The target is the head-tail adaptor protein from Leptospira.

Target sequence: MVPFEILRPVYNVADSSLDEERSEHITIFAESWKPKTRIRNSDNGIAYTTIYAVILPNEDIRPTDLIKWPQGISKEDFAIRGRYLSILYFYPAPDANQNVHHIEIEG

Starting nanobody, numbered sequentially along the chain: QVQLQESGGGLVEAGGSLRLSCLGSGLISSFDAVGWFRQAPGKEREFVASIQIRSGSTNYADSVKGRFTISRDNAKNTVYLQMSSLKPEDTAVYYCAGIRAGSPPVWGQGTQVTVSS

A model of the two together, with the target as the first chain:
């Protein structure tokens, strides 16, 4: 299993801006994650990163959480070049008994 | 950046229906997905439903499956949330969000839905 860093956001009620001081930085555990570089034609072909992750079933991750990118960098480096990515896809995959077997996310 | 504006909230009796609208200042097709979220007082904002823009694939929270339907009208540049069989626990401010991979979400201002018993 590998660490996976997320932000649990708090938004200012007036304008839905991120209140980073009240937001919670959380490390959860994934079975795996993999970044993928994509090109968006609507942005003049500018490259962006998506992340696919398989999260362990007992981790408390929510569709409203933000993915911290890059993963596994220092707090100082994250302050300089870190970003928060929205979760685009969130799927708690069931086992045979309809319990969560793992959680698939992409953002 | 595209700005989002919700409308259609209001007061409704339990068992009733409402349709929420999410209108973009620019093309909603610039997003990869549009979602509806809600936040009751003193609670965290929670997922309700989403639609993937290119595939049309939809996803719903378990608490709303079978009662709510997300849909998109390209001609009107609008995403809808049709809510039926409303319950008092559906009371919340409802937000739409534009989701682009590699970016933080873009939020609308919210619209209040209040379900009375």
């Amino acid at each position: 299993m590998v660490p996976f860093e997320i932000l649990r956001p708090v938004y200012n009620v007036a304008d839905s801006s991120l209140d980073e001081e009240r937001s919670e930085h959380i490390t959860i555990f994934a079975e795996s994650w993999k970044p993928k570089t994509r090109i968006r034609n609507s942005d003049n072909g500018i490259a962006y990163t998506t992340i696919y992750a398989v999260i362990l079933p007992n981790e408390d991750i929510r569709p409203t959480d933000l993915i911290k990118w890059p993963q596994g960098i220092s707090k100082e480096d994250f302050a300089i070049r870190g970003r928060y990515l929205s979760i685009l896809y969130f799927y708690p995959a069931p086992d045979a008994n309809q319990n969560v077997h793992h959680i698939e996310i992409e953002g | 950046q595209v700005q989002l504006q919700e409308s259609g909230g209001g007061l409704v009796e339990a068992g009733g229906s409402l349709r929420l609208s999410c209108l973009g200042s620019g093309l909603i097709s610039s997003f990869d997905a549009v979602g509806w979220f809600r936040q009751a007082p003193g609670k965290e904002r929670e997922f309700v439903a989403s639609i993937q823009i290119r595939s049309g694939s939809t996803n719903y929270a378990d608490s709303v499956k079978g009662r709510f339907t997300i849909s998109r009208d390209n001609a009107k540049n609008t995403v809808y949330l049709q809510m039926s069989s409303l319950k008092p626990e559906d009371t919340a401010v409802y937000y739409c969000a534009g989701i682009r991979a590699g970016s933080p979400p873009v939020w609308g201002q919210g619209t209040q839905v209040t379900v009375s018993s």

All structures and binding outcomes here are computed predictions rather than measurements.

The first candidate carries I99→V in the nanobody's CDR3 loop, where the isoleucine rests against target L88. It underperforms in silico, so the starting design remains the baseline, the best design so far and the one each candidate is built from and compared with. The model cannot place the variant reliably, but valine may be too short to fill this spot.

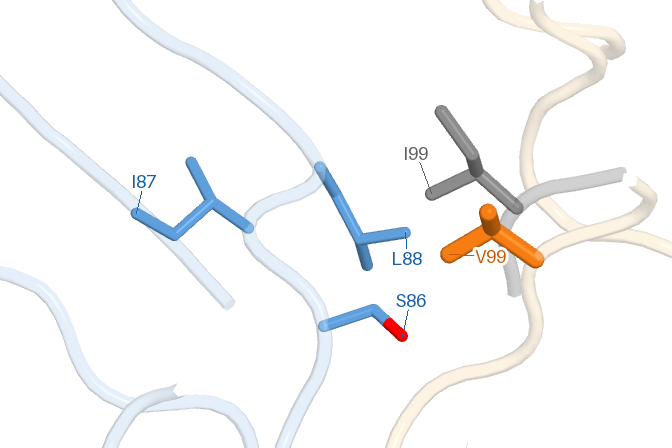
I99→V near target S86, I87 and L88, with the old side chain in gray, the new one in orange and target residues in blue. These views use one predicted model apiece and draw its polar contacts as dashes; the discussion ignores those that don't recur across predictions.

S103→T alters a CDR3 residue whose backbone hydrogen-bonds to target S86. The mutation is predicted to be tolerated, with little change, and the baseline keeps serine. Threonine makes the same bonds, as expected when the main chain supplies them.

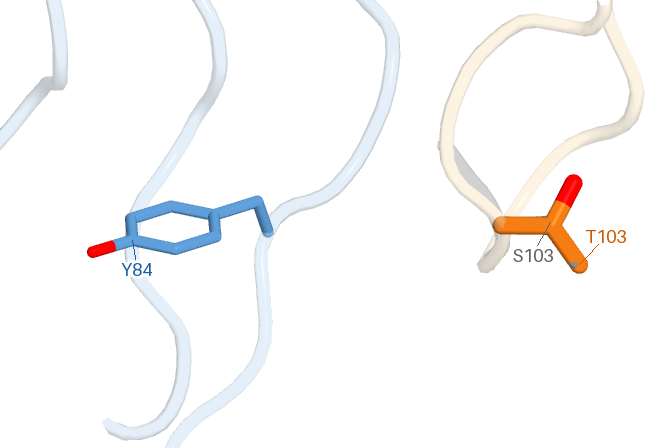
S103→T beside target Y84.

G102→Q/S103→I replaces that serine along with a glycine that grazes target Y48, T49, R83, L85 and G107. The calculation strongly disfavors the pair and yields no dependable complex. Glutamine may crowd a space that suits glycine, though either mutation could be responsible.

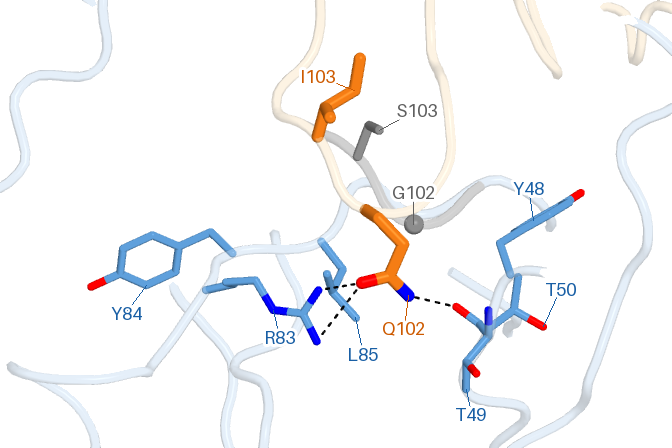
G102→Q/S103→I among target Y48, T49, R83, Y84 and L85.

P104→G removes a CDR3 proline in faint contact with target Y84 and S86. Predicted affinity is far lower. The binding geometry becomes uncertain, perhaps because glycine loosens the loop while offering no side chain in return.

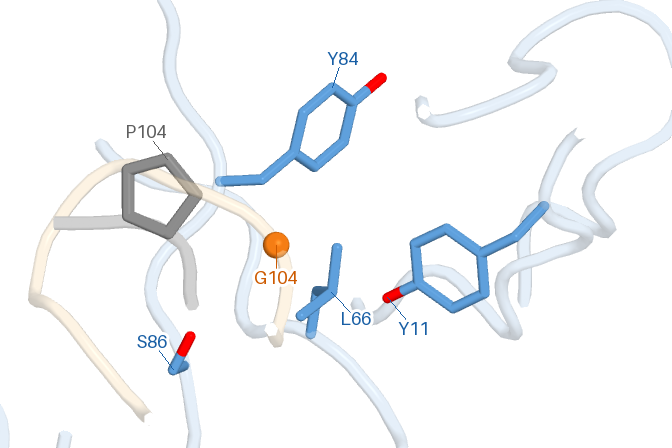
P104→G near target Y11, L66, Y84 and S86.

I99→M/S103→A changes both the isoleucine against target L88 and the serine bonded to target S86. This candidate outperforms the baseline by a wide margin in silico and takes its place. M99 lies against both S86 and L88, while A103 preserves the backbone bonds. Methionine's longer, flexible side chain plausibly fits this surface better, but the gain belongs to the two mutations together.

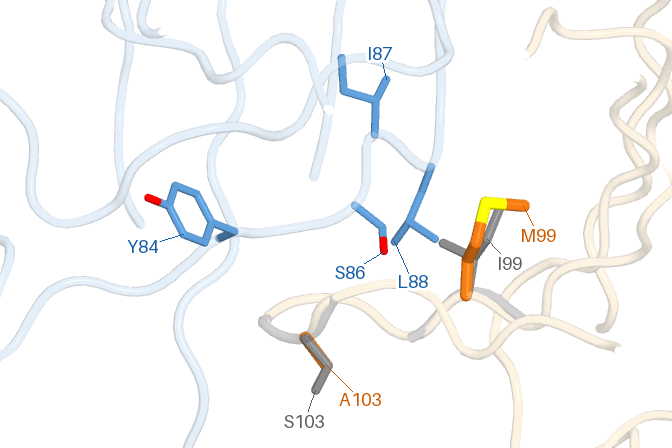
I99→M/S103→A alongside target Y84, S86, I87 and L88.

On that baseline, P104→L puts leucine where proline skims target Y84 and S86. By the model, it is much less likely to bind. Leucine only brushes those residues and target L66, so it seems to give up proline's rigidity without gaining firm packing.

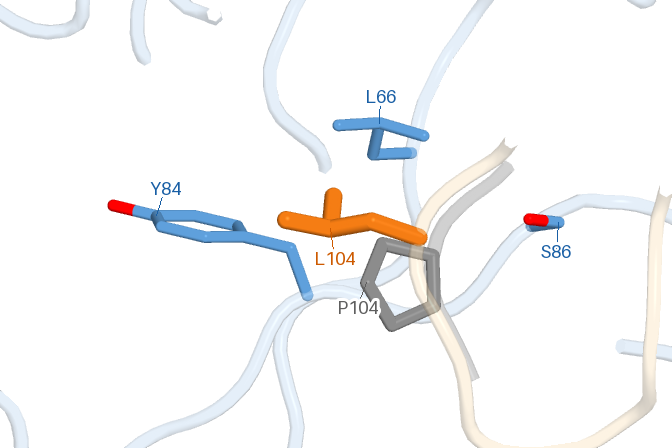
P104→L near target L66, Y84 and S86.

D32→R/P104→D changes the same proline and a CDR1 aspartate that forms a salt bridge with target R40 and leans on target L88. The combination is predicted to be very damaging, and no trustworthy arrangement emerges. An arginine facing R40 could turn attraction into repulsion, although its effect cannot be separated from that of D104.

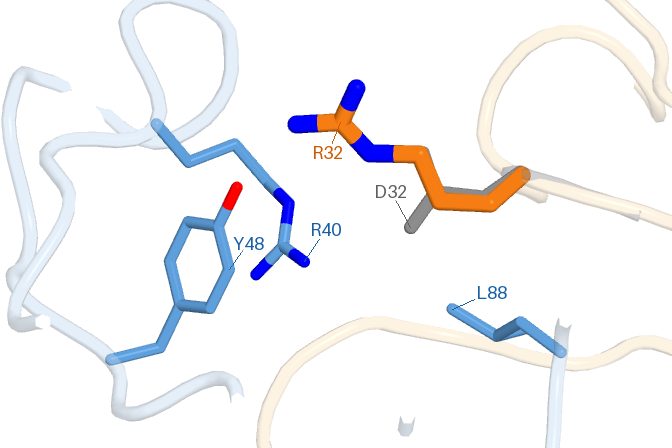
D32→R near target R40, Y48 and L88, with the variant laid onto the earlier design's pose.

G102→D adds an acidic side chain to the CDR3 glycine lying close to target Y48, T49 and R83. Predicted affinity is lower. The aspartate does pair with target R40 and contact Y48, but nanobody R54 now also sits near R40. That repulsion, or the loss of glycine's backbone freedom, may outweigh the new salt bridge.

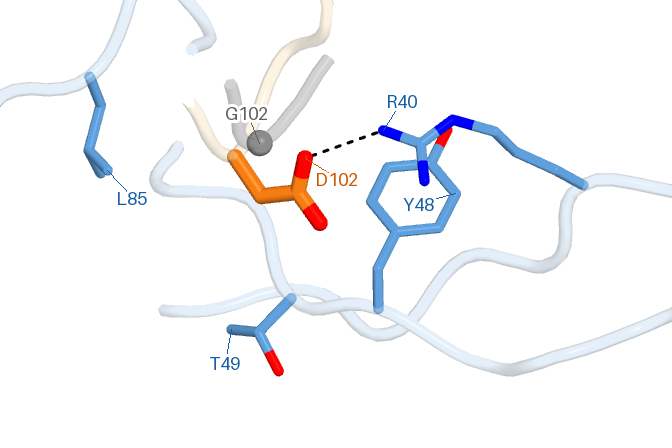
G102→D among target R40, Y48, T49 and L85.

P104→D now comes alone, at the proline bordering target Y84 and S86. It underperforms badly in silico, showing that this mutation needs no help from D32→R to do harm. No reliable structure results, but a small, charged side chain probably replaces neither the ring's constraint nor its nonpolar surface.

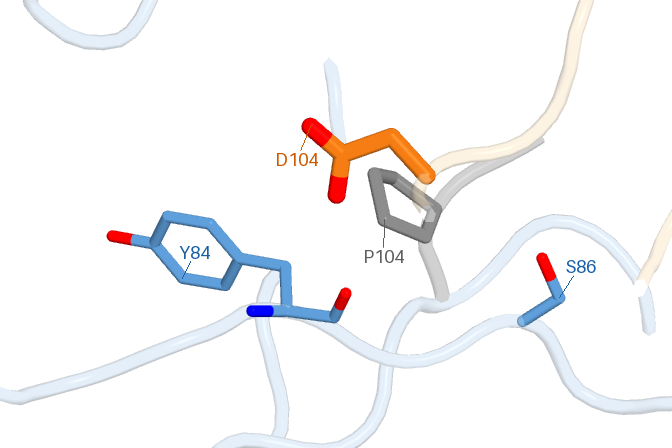
P104→D beside target Y84 and S86, with the variant superimposed on the earlier design's pose.

P105→H replaces the neighboring proline, which nestles against target L66 and S86. The calculation strongly disfavors it and leaves the nanobody's placement unresolved. A larger, more polar histidine may fit poorly where the compact ring meets the target's leucine.

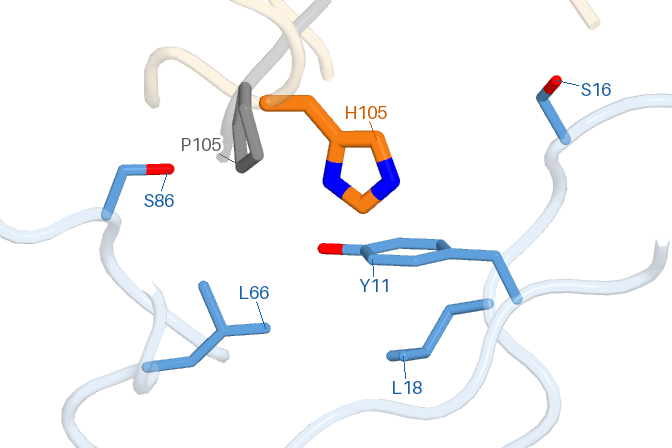
P105→H near target Y11, S16, L18, L66 and S86.

A101→I enlarges a CDR3 alanine that touches target Y48 and T50 and hydrogen-bonds through its backbone to target R40. Predicted affinity falls sharply. Isoleucine contacts target T50 and L88 but loses Y48 and the R40 bond. Nanobody G102 gains a backbone bond to target R83, while nanobody R54 approaches the like-charged R40. The extra bulk appears to shift how the loop sits.

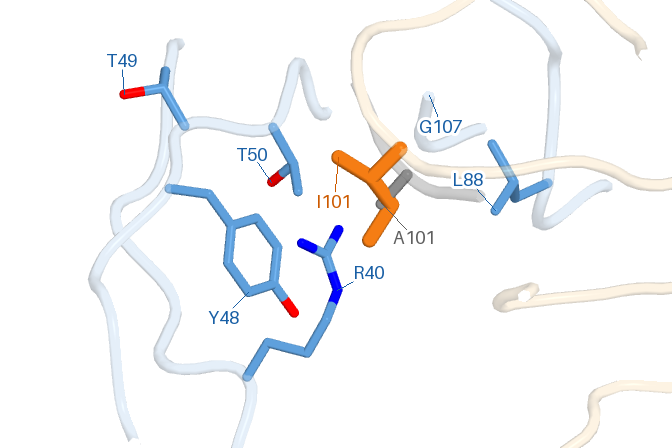
A101→I among target R40, Y48, T50 and L88.

R100→N/P104→V alters the proline near target Y84 and a CDR3 arginine that bridges to target D43 while lying against target R40. The model rates this candidate far less likely to bind and gives it no clear placement. Losing the salt bridge and relaxing the loop could both contribute.

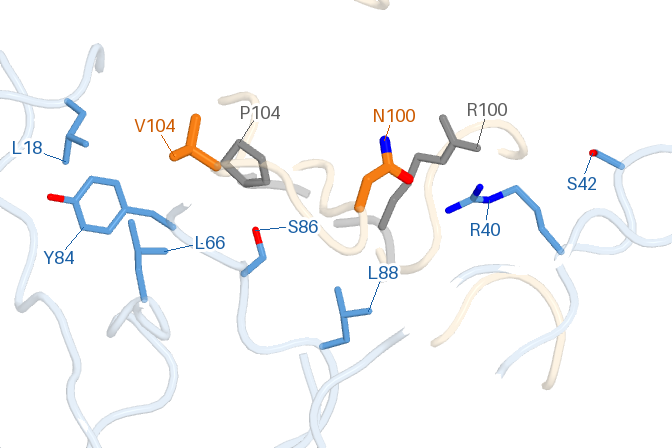
R100→N/P104→V near target R40, S42, L66, Y84 and S86.

In CDR2, Q52→R replaces a glutamine that hydrogen-bonds to the backbone of target L88. The mutation is predicted to be advantageous and joins the baseline. Arginine loses that bond and makes only glancing contact with target L88 and Y89, so the contacts do not explain the gain.

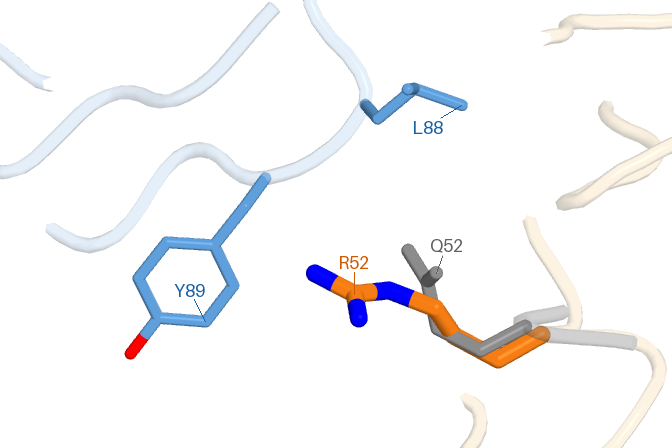
Q52→R beside target L88 and Y89.

P104→L/P105→E removes both CDR3 prolines, the first grazing target Y84, L85 and S86 and the second seated on target L66. Predicted affinity is much lower, with no well-defined complex. The loop may become too mobile, and glutamate is a poor chemical match for the target's leucine.

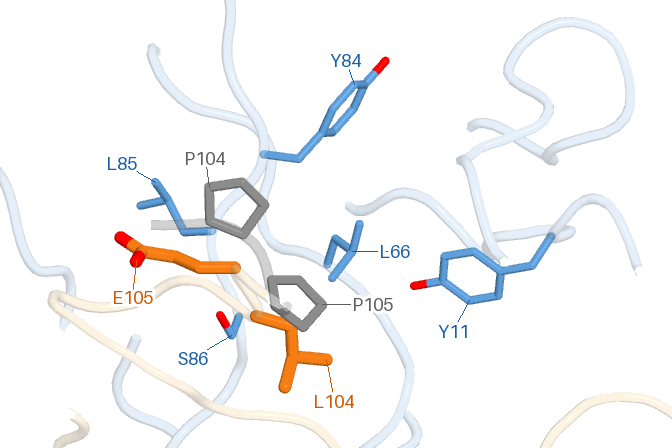
P104→L/P105→E near target Y11, L66, Y84 and S86, with the variant overlaid on the earlier design's pose.

P104→F puts an aromatic ring where proline lightly meets target Y84, L85 and S86. It is favored by the calculation and becomes the baseline. Phenylalanine settles against target L18, L66 and Y84. Elsewhere, nanobody R52 gains a salt bridge to target E106, and nanobody P105 regains contact with S86. The broad ring probably covers enough hydrophobic surface to repay the loss of proline, which glycine, aspartate and leucine do not. Those single mutations precede Q52→R, however, so the background may also matter.

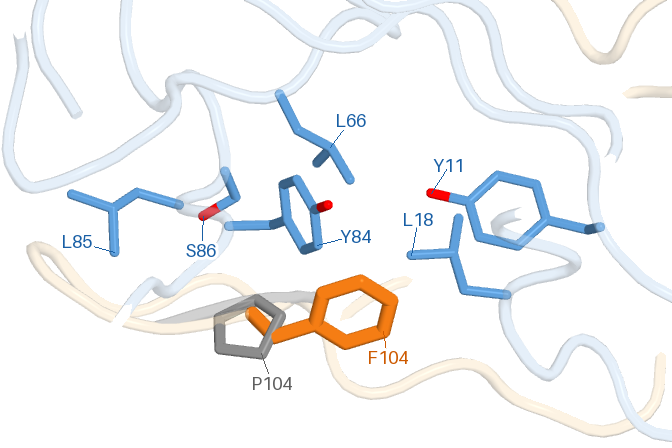
P104→F among target L18, L66, Y84, L85 and S86.

M99→V shortens the methionine that lies along target S86. The change is predicted to be highly damaging. Valine touches target L88 instead, and the nanobody loses contacts from R52 to target E106, from A101 to target Y48 and from G102 to target R83. Valine trails both isoleucine and methionine here, suggesting that reach at this position helps seat the surrounding loops.

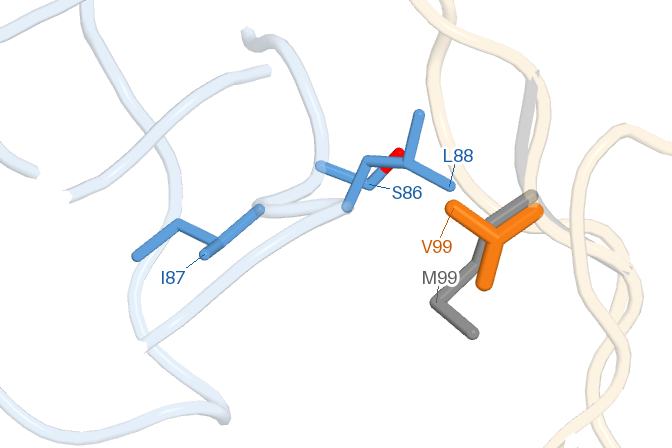
M99→V near target S86, I87 and L88.

R52→L/P105→Q replaces the arginine paired with target E106 and the proline against target L66 and S86. This candidate falls far below the baseline in silico, and its contacts cannot be read with confidence. The cause could be the missing charge, the missing proline or both.

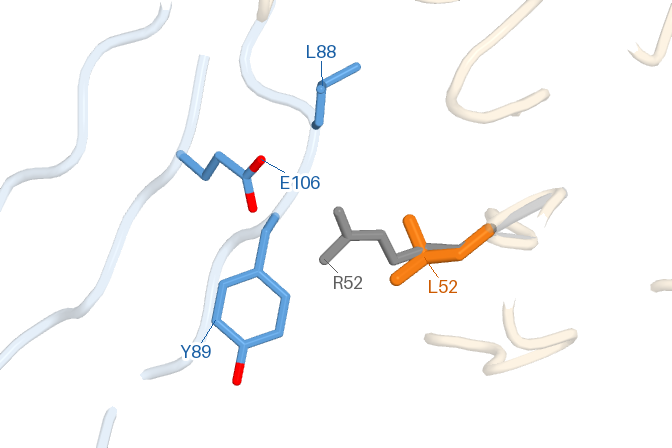
R52→L near target L88, Y89 and E106, with the variant laid onto the earlier design's pose.

R100→N, by itself, neutralizes the residue that pairs with target D43 and sits against target R40. Predicted affinity is lower. Asparagine still touches R40 but loses the salt bridge, which suggests that attraction to D43 is worth more than relief from the nearby positive charge.

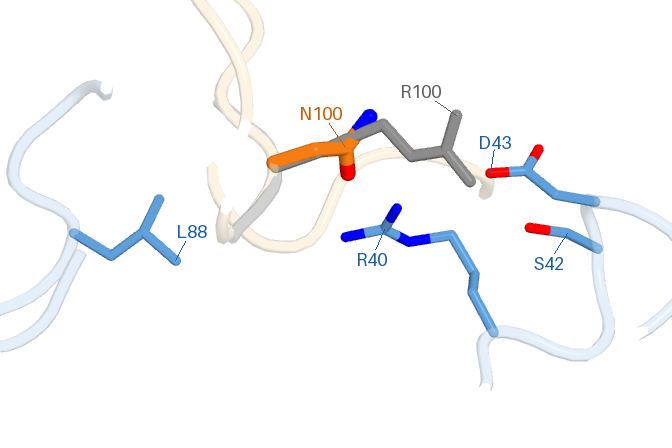
R100→N among target R40, S42, D43 and L88.

M99→I/P105→L restores isoleucine where methionine meets target S86 and swaps out the proline on target L66 and S86. The pair is heavily disfavored by the calculation, which finds no convincing way for it to bind. Both new residues are hydrophobic, so shape or backbone constraint probably matters in at least one of these positions.

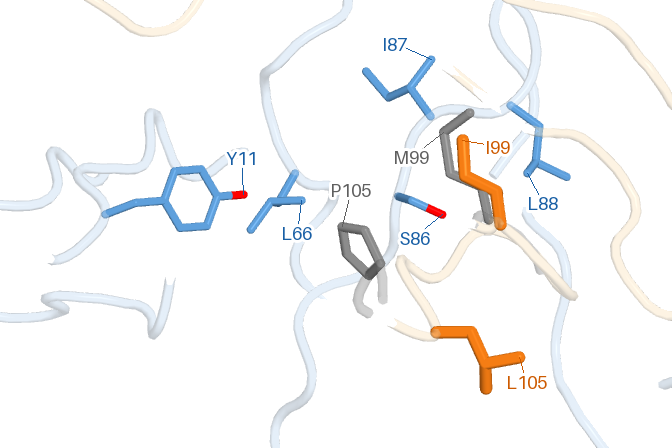
M99→I/P105→L near target L66, S86 and L88, with the variant superimposed on the earlier design's pose.

The best design overall carries Q52→R/I99→M/S103→A/P104→F. Its predicted affinity is far higher than that of the starting nanobody, and its interface is modelled with confidence.

Final sequence: QVQLQESGGGLVEAGGSLRLSCLGSGLISSFDAVGWFRQAPGKEREFVASIRIRSGSTNYADSVKGRFTISRDNAKNTVYLQMSSLKPEDTAVYYCAGMRAGAFPVWGQGTQVTVSS

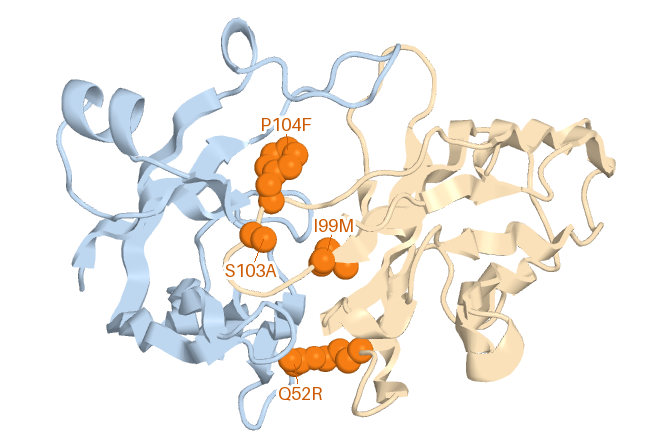
The whole final complex, with the target in pale blue, the nanobody in pale orange and side chains that differ from the start as orange spheres.

Against this target, the predictions favor a CDR3 that bonds through its backbone to target R40, R83 and S86 and covers the hydrophobic patch of target L18, L66 and Y84. On the nanobody, that means a long, flexible methionine at 99, arginine at 100 for target D43, small residues at 101 to 103, phenylalanine at 104 and proline at 105. Arginine is also favored at nanobody position 52, where it can reach target E106, and nanobody D32 complements target R40.

The framework supplies the rest of the modelled interface, though no mutation tests it. Its F37 and F47 meet target T64 and P63, its E44 pairs with target R62, and its R45 and W107 engage target Y11 and S16.

The predictions argue against valine at nanobody position 99, asparagine at 100, added bulk at 101 or 102, and replacing the proline at 105. At 104, they favor giving up proline only for a side chain that packs firmly against the hydrophobic patch.